# Nanobody variants against a bacterial TusA family sulfurtransferase

Target: MKFVKDIKADDTLDLVCRMCPLHLLEPGEKLACMKEGQVLEVLTDYDGALEDIPSWCEKCGQEFIGIEEDEDCYKLYIRKKKGNGDGKESVSG

Starting nanobody (both chains are numbered sequentially): QVQLVESGGGLVQAGGSLRLSCAASGITISNYDMAWYRQDPGKQRALVARIYKVGVTVYDDSVKGRFTISRDNAKNTVHLQMNSLKPEDTAVYYCNAYNRKGSLNYWGQGTQVTVSS

The two are predicted to dock like this:
Amino acid sequence: MKFVKDIKADDTLDLVCRMCPLHLLEPGEKLACMKEGQVLEVLTDYDGALEDIPSWCEKCGQEFIGIEEDEDCYKLYIRKKKGNGDGKESVSG
Amino acid sequence: QVQLVESGGGLVQAGGSLRLSCAASGITISNYDMAWYRQDPGKQRALVARIYKVGVTVYDDSVKGRFTISRDNAKNTVHLQMNSLKPEDTAVYYCNAYNRKGSLNYWGQGTQVTVSS
């Protein structure tokens, strides 16, 4: 895993003060609504996410880009590589 | 009294190796995220490598594949194996111990690494 800097994210998921396992469920749901190649920024203060999110990305075929540390949280960056099993369609307004 | 003592720095030729060690006293490092930082003249300290309490290691991209951080909880020590050294790796290297929950942040005095071309 590597430190990264100045990553431009297309969307942000704030999980600060959330408990495991929400750090795996919500990123999957968010990525399902994103286009291939887009970058999701995940904010978390849960140390276990440092292990769980990269492992989840590997299992689900998403690209884990890296981590940026902030004073108050971790910023984890994921590039959407393929659709997951959510399959849910949204209705455009 | 918390103390972090770095050793293993020195002068080495480009392409060479060094092994930095950090001996901790007054804390049990298994309760801390441990790291090595570097400081270039006139700049703020920059994170080089971290080993988290959970065992995950993270590296700056410029050292990934060349440097390896490790910890020995039984000896209360942290190491940085530095291989394939380059002149740009020249800096003062600091050991750091951090515990977010307790807002505890400890630093060593630093050890000079100098890589000659």

Every structure here is a prediction, and each verdict on binding is computed from those structures rather than measured.

## V to R at position 56, Y to W at 59, K to I at 101

These mutations are predicted to destabilize the complex. Neither this variant nor the starting nanobody docks convincingly, so contacts cannot explain the difference. The starting design remains the incumbent.

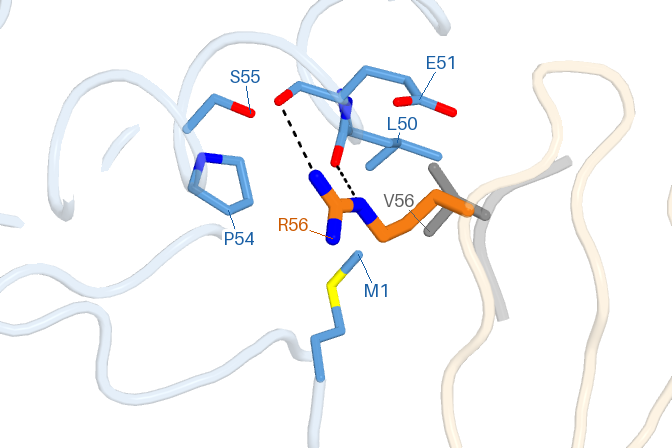
V to R at position 56 with target M1, L50 and E51; old side chains are gray, new ones orange and target residues blue. Dashes in these pictures mark polar contacts in a single prediction; the text counts only contacts that most of the models share.

## V to I at position 58, Y to W at 59, R to E at 100

This set is also predicted to destabilize the complex. It enlarges two CDR2 side chains and reverses a CDR3 charge, but yields no reliable placement to interpret.

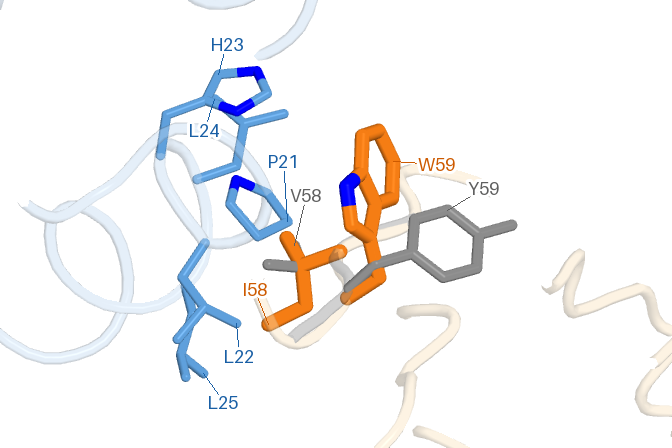
V to I at position 58 and Y to W at 59 with target P21 through L25, the old binder overlaid on the new pose.

## Y to F at position 52, V to A at 58, Y to F at 59

The variant is predicted to stabilize the complex and becomes the incumbent. A credible pose emerges, with the nanobody's F52 against target L50, E69 and Y74. Its A58 touches target M1 and F3, and F59 forms backbone-to-backbone hydrogen bonds with both. The smaller alanine may let the backbones approach, though the three CDR2 mutations share the credit.

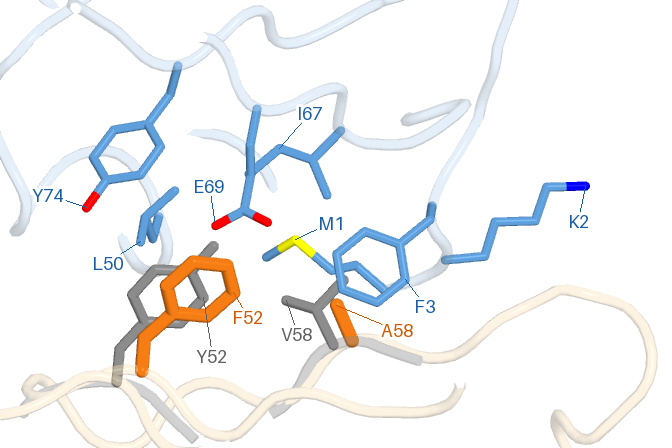
Y to F at position 52 and V to A at 58 with target M1, F3, L50, E69 and Y74.

## F to Y at position 52, T to H at 57, F to W at 59

Further stabilization is predicted, and all three mutations carry forward. Restored Y52 keeps the ring's contacts, reaches target M1 and hydrogen-bonds to target E69, whose carboxylate suits a hydroxyl donor. H57 and W59 retain their predecessors' backbone bonds, and the larger W59 also rests against target M1 and K2. The nanobody's R50 loses touch with target F3.

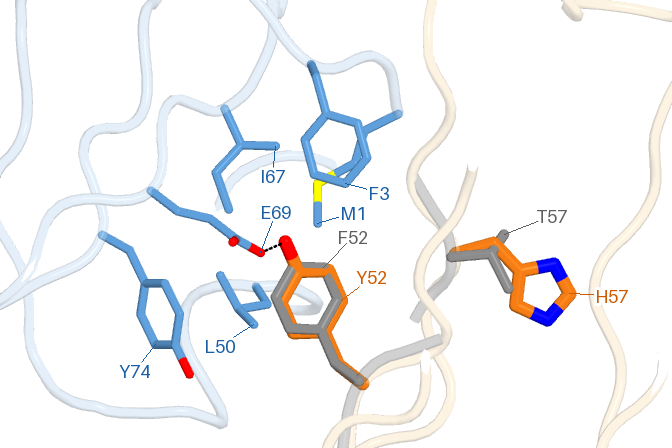
F to Y at position 52 and T to H at 57 with target M1, F3, L50, E69 and Y74.

## R to K at position 50, V to N at 54, A to Y at 58

The model predicts strong destabilization, with no dependable pose. In the incumbent, R50 forms a salt bridge with target E69, V54 contacts target D47, and A58 lies against target M1 and F3. Lysine may reproduce the bridge poorly, or tyrosine may crowd the alanine's site.

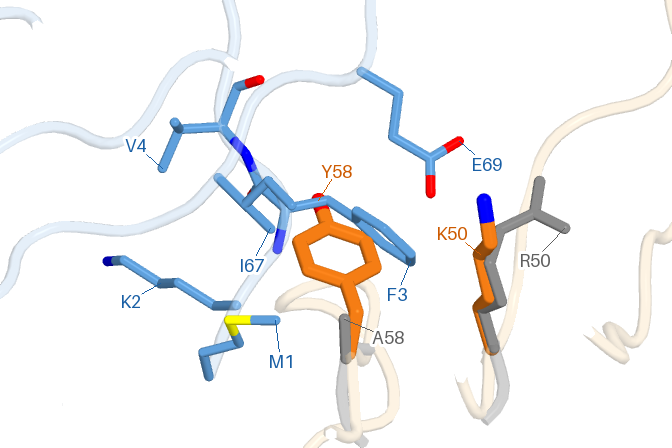
A to Y at position 58 and R to K at 50, overlaid on the earlier pose with target M1, F3 and E69.

## Y to F at position 52, Y to M at 98, R to M at 100

Together these are predicted to destabilize the complex. F52 cannot hydrogen-bond to target E69. In CDR3, M98 only grazes that glutamate, while M100 trades arginine's bond to the target D70 backbone for packing along target D72 through Y74. The added packing apparently fails to repay the lost polar contacts.

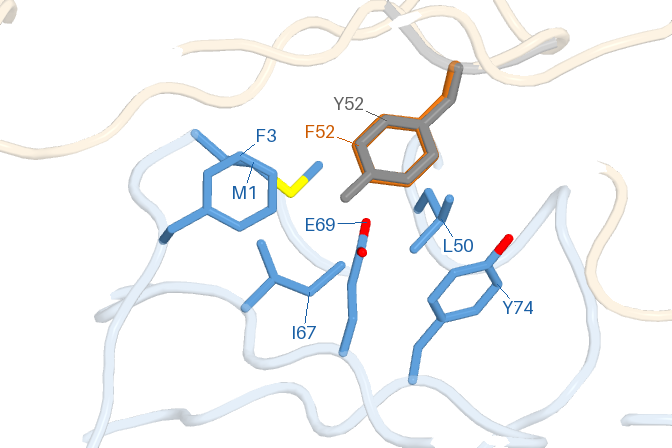
Y to F at position 52 with target M1, F3, L50, E69 and Y74.

## D to N at position 33, Y to S at 52, H to Q at 57

A large loss of stability is predicted, and the docking becomes uncertain. Serine cannot span target M1, L50, E69 and Y74 as the nanobody's Y52 does, making it the likeliest cause. D33 only brushes the target in the incumbent, and H57 bonds through its backbone.

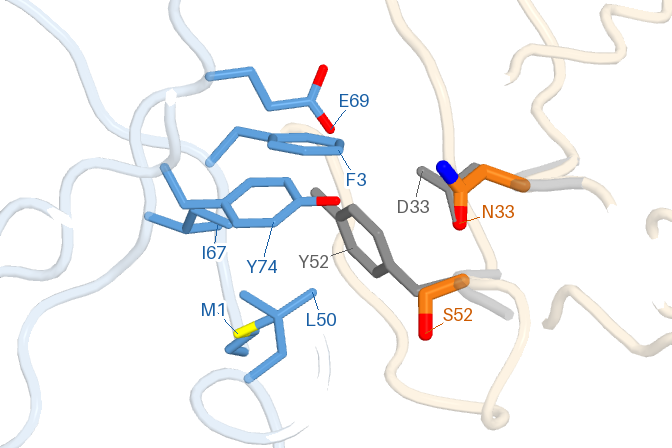
Y to S at position 52 and D to N at 33, overlaid on the earlier pose with target L50, E69 and Y74.

## D to N at position 33, K to I at 101

This pair is predicted to stabilize the complex greatly, giving a new incumbent. In CDR1, N33 hydrogen-bonds to target Y74, which aspartate only skimmed. In CDR3, K101 had no persistent partner, whereas I101 nestles against target D45, E69, D72, C73 and Y74. The nanobody's Y98 also gains a hydrogen bond to target E69.

Removing a negative charge near an acidic surface and adding a branched hydrophobe could both help. Each mutation appeared earlier in a losing combination, so those losses did not rule them out.

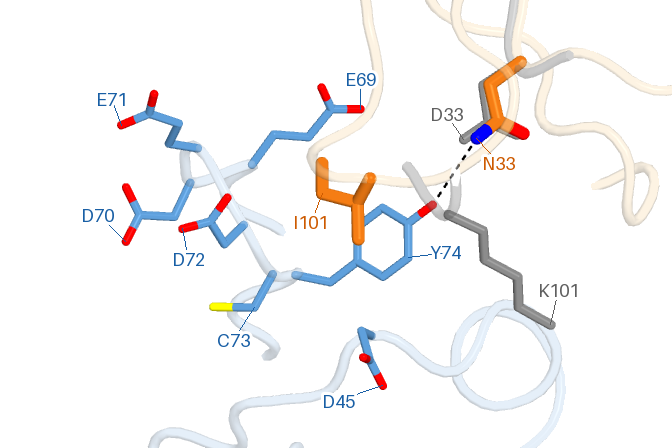
K to I at position 101 and D to N at 33 with target D45 and E69 through Y74, the old binder overlaid on the new pose.

## V to A at position 56, W to K at 59, G to Y at 102

Predicted stability falls sharply, leaving no trustworthy pose. Alanine offers less surface than V56 presents to target M1, L50 and E51, and lysine replaces the ring lying against target M1. Tyrosine may also disturb G102's backbone bond to target E71.

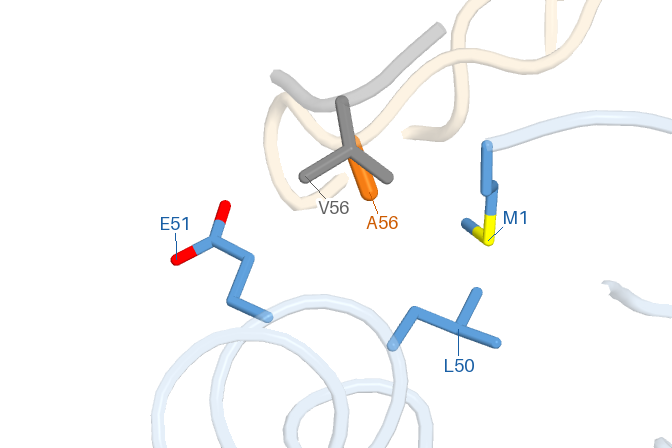
V to A at position 56 with target M1, L50 and E51.

## W to Y at position 59, G to R at 102

The pair is predicted to destabilize the complex severely. Y59 keeps the backbone bonds to target M1 and F3 but loses the packing against M1. R102 finds no lasting partner, and both the G102 bond to target E71 and the Y98 bond to target E69 disappear. Glycine may permit a CDR3 shape that larger residues resist.

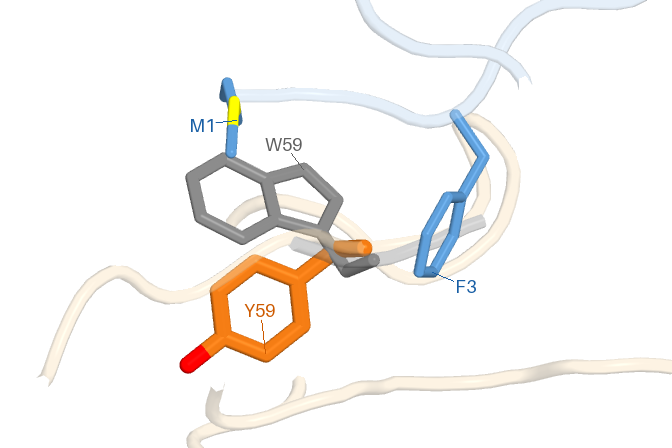
W to Y at position 59 with target M1 and F3.

## V to M at position 56, Y to F at 98, G to T at 102

Substantial destabilization is predicted here too. M56 still meets target L50 and E51 but misses M1. F98, lacking a hydroxyl, leaves target E69, and T102 loses the bond to target E71. The nanobody's R100 picks up a salt bridge to target D47, but K53 loses its own.

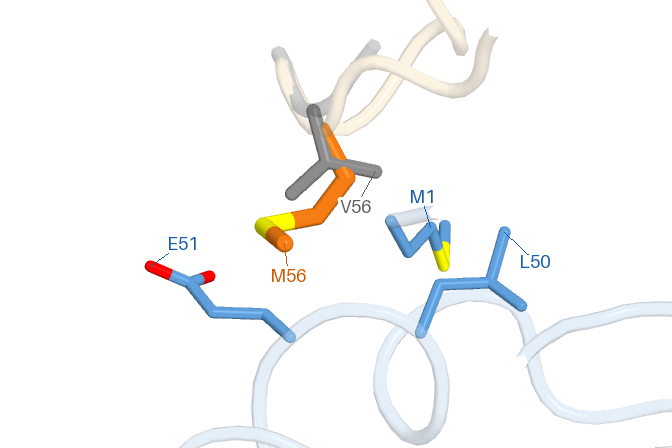
V to M at position 56 with target M1, L50 and E51.

## K to S at position 53, H to T at 57

These CDR2 mutations are predicted to destabilize the complex. S53 replaces the salt bridge to target D47 with a hydrogen bond, probably a weaker hold, while T57 preserves the backbone bond to target M1. Farther off, the nanobody's Y98 releases target E69.

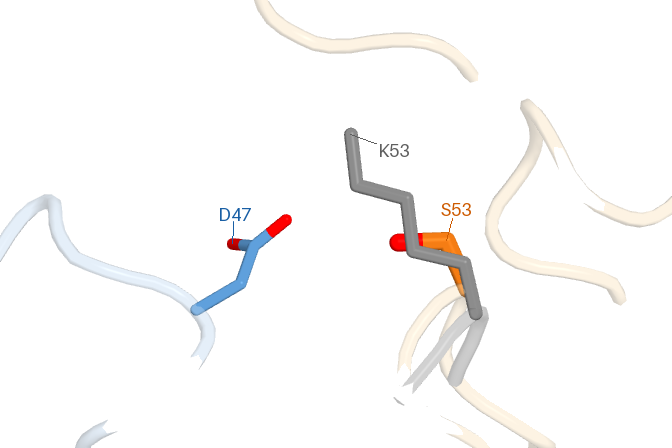
K to S at position 53 with target D47.

## N to R at position 33, K to R at 53

The prediction is a much less stable complex. R53 maintains the salt bridge to target D47, and R33 trades the bond to target Y74 for a bridge to target E69. However, the nanobody's R50 and Y98 lose contacts with that glutamate, suggesting that another arginine crowds an already occupied site.

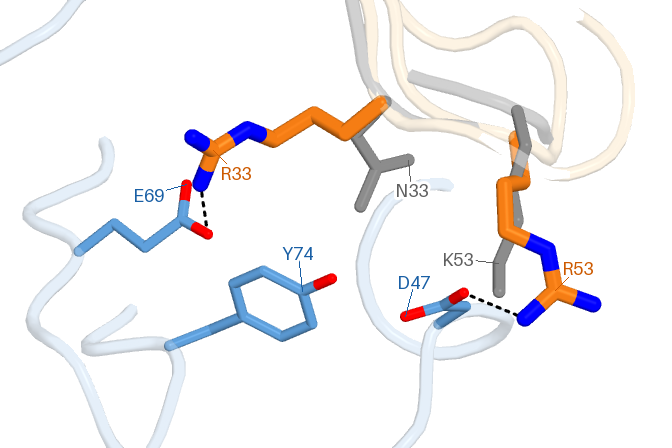
N to R at position 33 and K to R at 53 with target D47, E69 and Y74.

## N to D at position 33, K to S at 53, G to Y at 102

This combination is predicted to destabilize the complex heavily, and its placement is unreliable. It alters residues that bond to target Y74, D47 and E71, and makes the nanobody more negative against an acidic surface. Any of these could contribute.

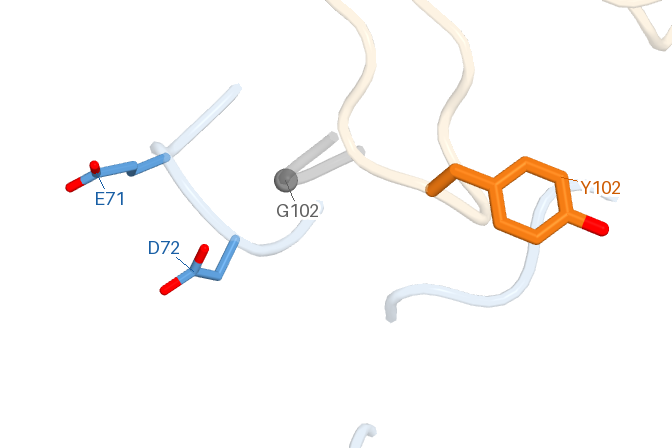
G to Y at position 102, overlaid on the earlier pose with target E71 and D72.

## R to I at position 50, Y to L at 52, V to I at 54

Marked destabilization is predicted, without a credible docking. Aliphatic side chains cannot supply the salt bridge and hydrogen bond that R50 and Y52 make to target E69, a plausible cause. The effect of enlarging V54, beside target D47 and E51, cannot be separated.

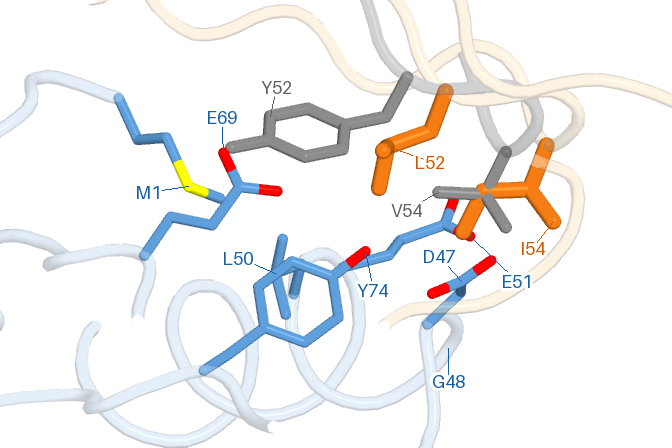
Y to L at position 52 and V to I at 54 with target D47, L50, E51, E69 and Y74.

## H to T at position 57, A to L at 58, Y to R at 98

The complex is predicted to become far less stable. L58 reaches target I67 as well as M1 and F3, but T57 loses the backbone bond to M1. Since threonine kept that bond beside A58, leucine may be pushing the chains apart. R98 forms a salt bridge with target E69, while N33 switches from target Y74 to D47.

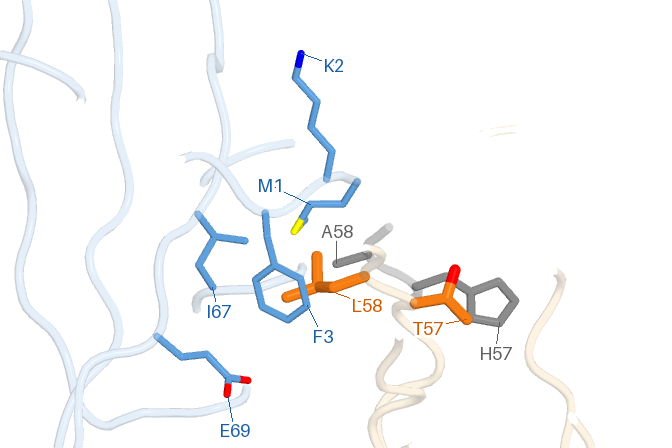
A to L at position 58 and H to T at 57 with target M1, F3 and I67.

## K to S at position 53, G to R at 102

These mutations are predicted to destabilize the complex considerably. S53 scarcely reaches target D47, R102 loses the backbone bond to target E71, and Y98 lets go of target E69. The loss exceeds that of the earlier variant combining S53 with G102, consistent with a need for glycine.

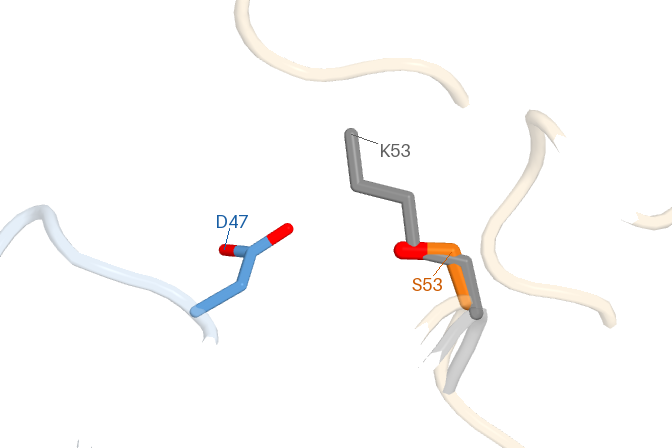
K to S at position 53 with target D47.

## R to H at position 50, A to W at 58, G to N at 102

A steep drop in stability is predicted, with no convincing pose. Histidine is shorter than arginine and mostly neutral, a poor substitute opposite target E69. Tryptophan may crowd target M1 and F3, and asparagine may distort CDR3 near target E71.

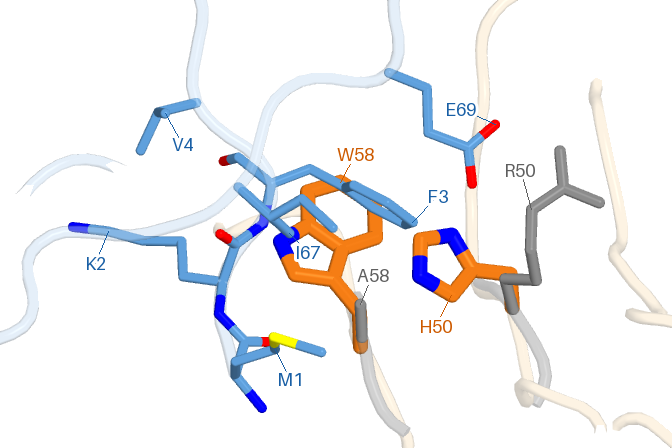
A to W at position 58 and R to H at 50, overlaid on the earlier pose with target M1, F3 and E69.

## What the predictions favor

The best design is the incumbent carrying N33, H57, A58, W59 and I101. It has a confidently modelled interface and is predicted to form a far more stable complex than the starting nanobody.

Its sequence: QVQLVESGGGLVQAGGSLRLSCAASGITISNYNMAWYRQDPGKQRALVARIYKVGVHAWDDSVKGRFTISRDNAKNTVHLQMNSLKPEDTAVYYCNAYNRIGSLNYWGQGTQVTVSS

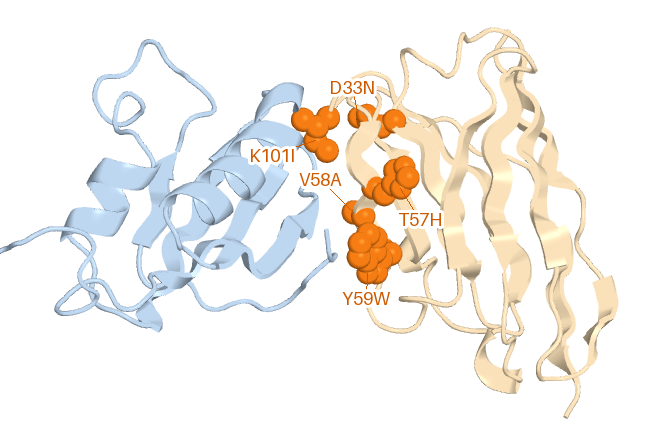
The whole final complex, with the target pale blue, the binder pale orange and side chains that differ from the start as orange spheres.

At the target's N terminus, the predictions favor backbone pairing of M1 and F3 with CDR2, with a small side chain at nanobody position 58 and tryptophan at 59. Framework L47 and D61 add contacts to target F3 and K2, and the nanobody's V56 covers target M1, L50 and E51.

The target's acidic residues favor well-placed partners: nanobody R50, Y52 and Y98 for E69, and K53 for D47. Around target Y74, the preferred pair is a neutral amide at nanobody position 33 and a branched hydrophobe at 101, followed by G102, whose backbone bonds to target E71.

The predictions argue against bulk at nanobody position 58, replacing G102, losing the ring at 52 or the charge at 53, and crowding target E69 with more arginines. Because every variant combines mutations, these preferences remain inferences about individual positions.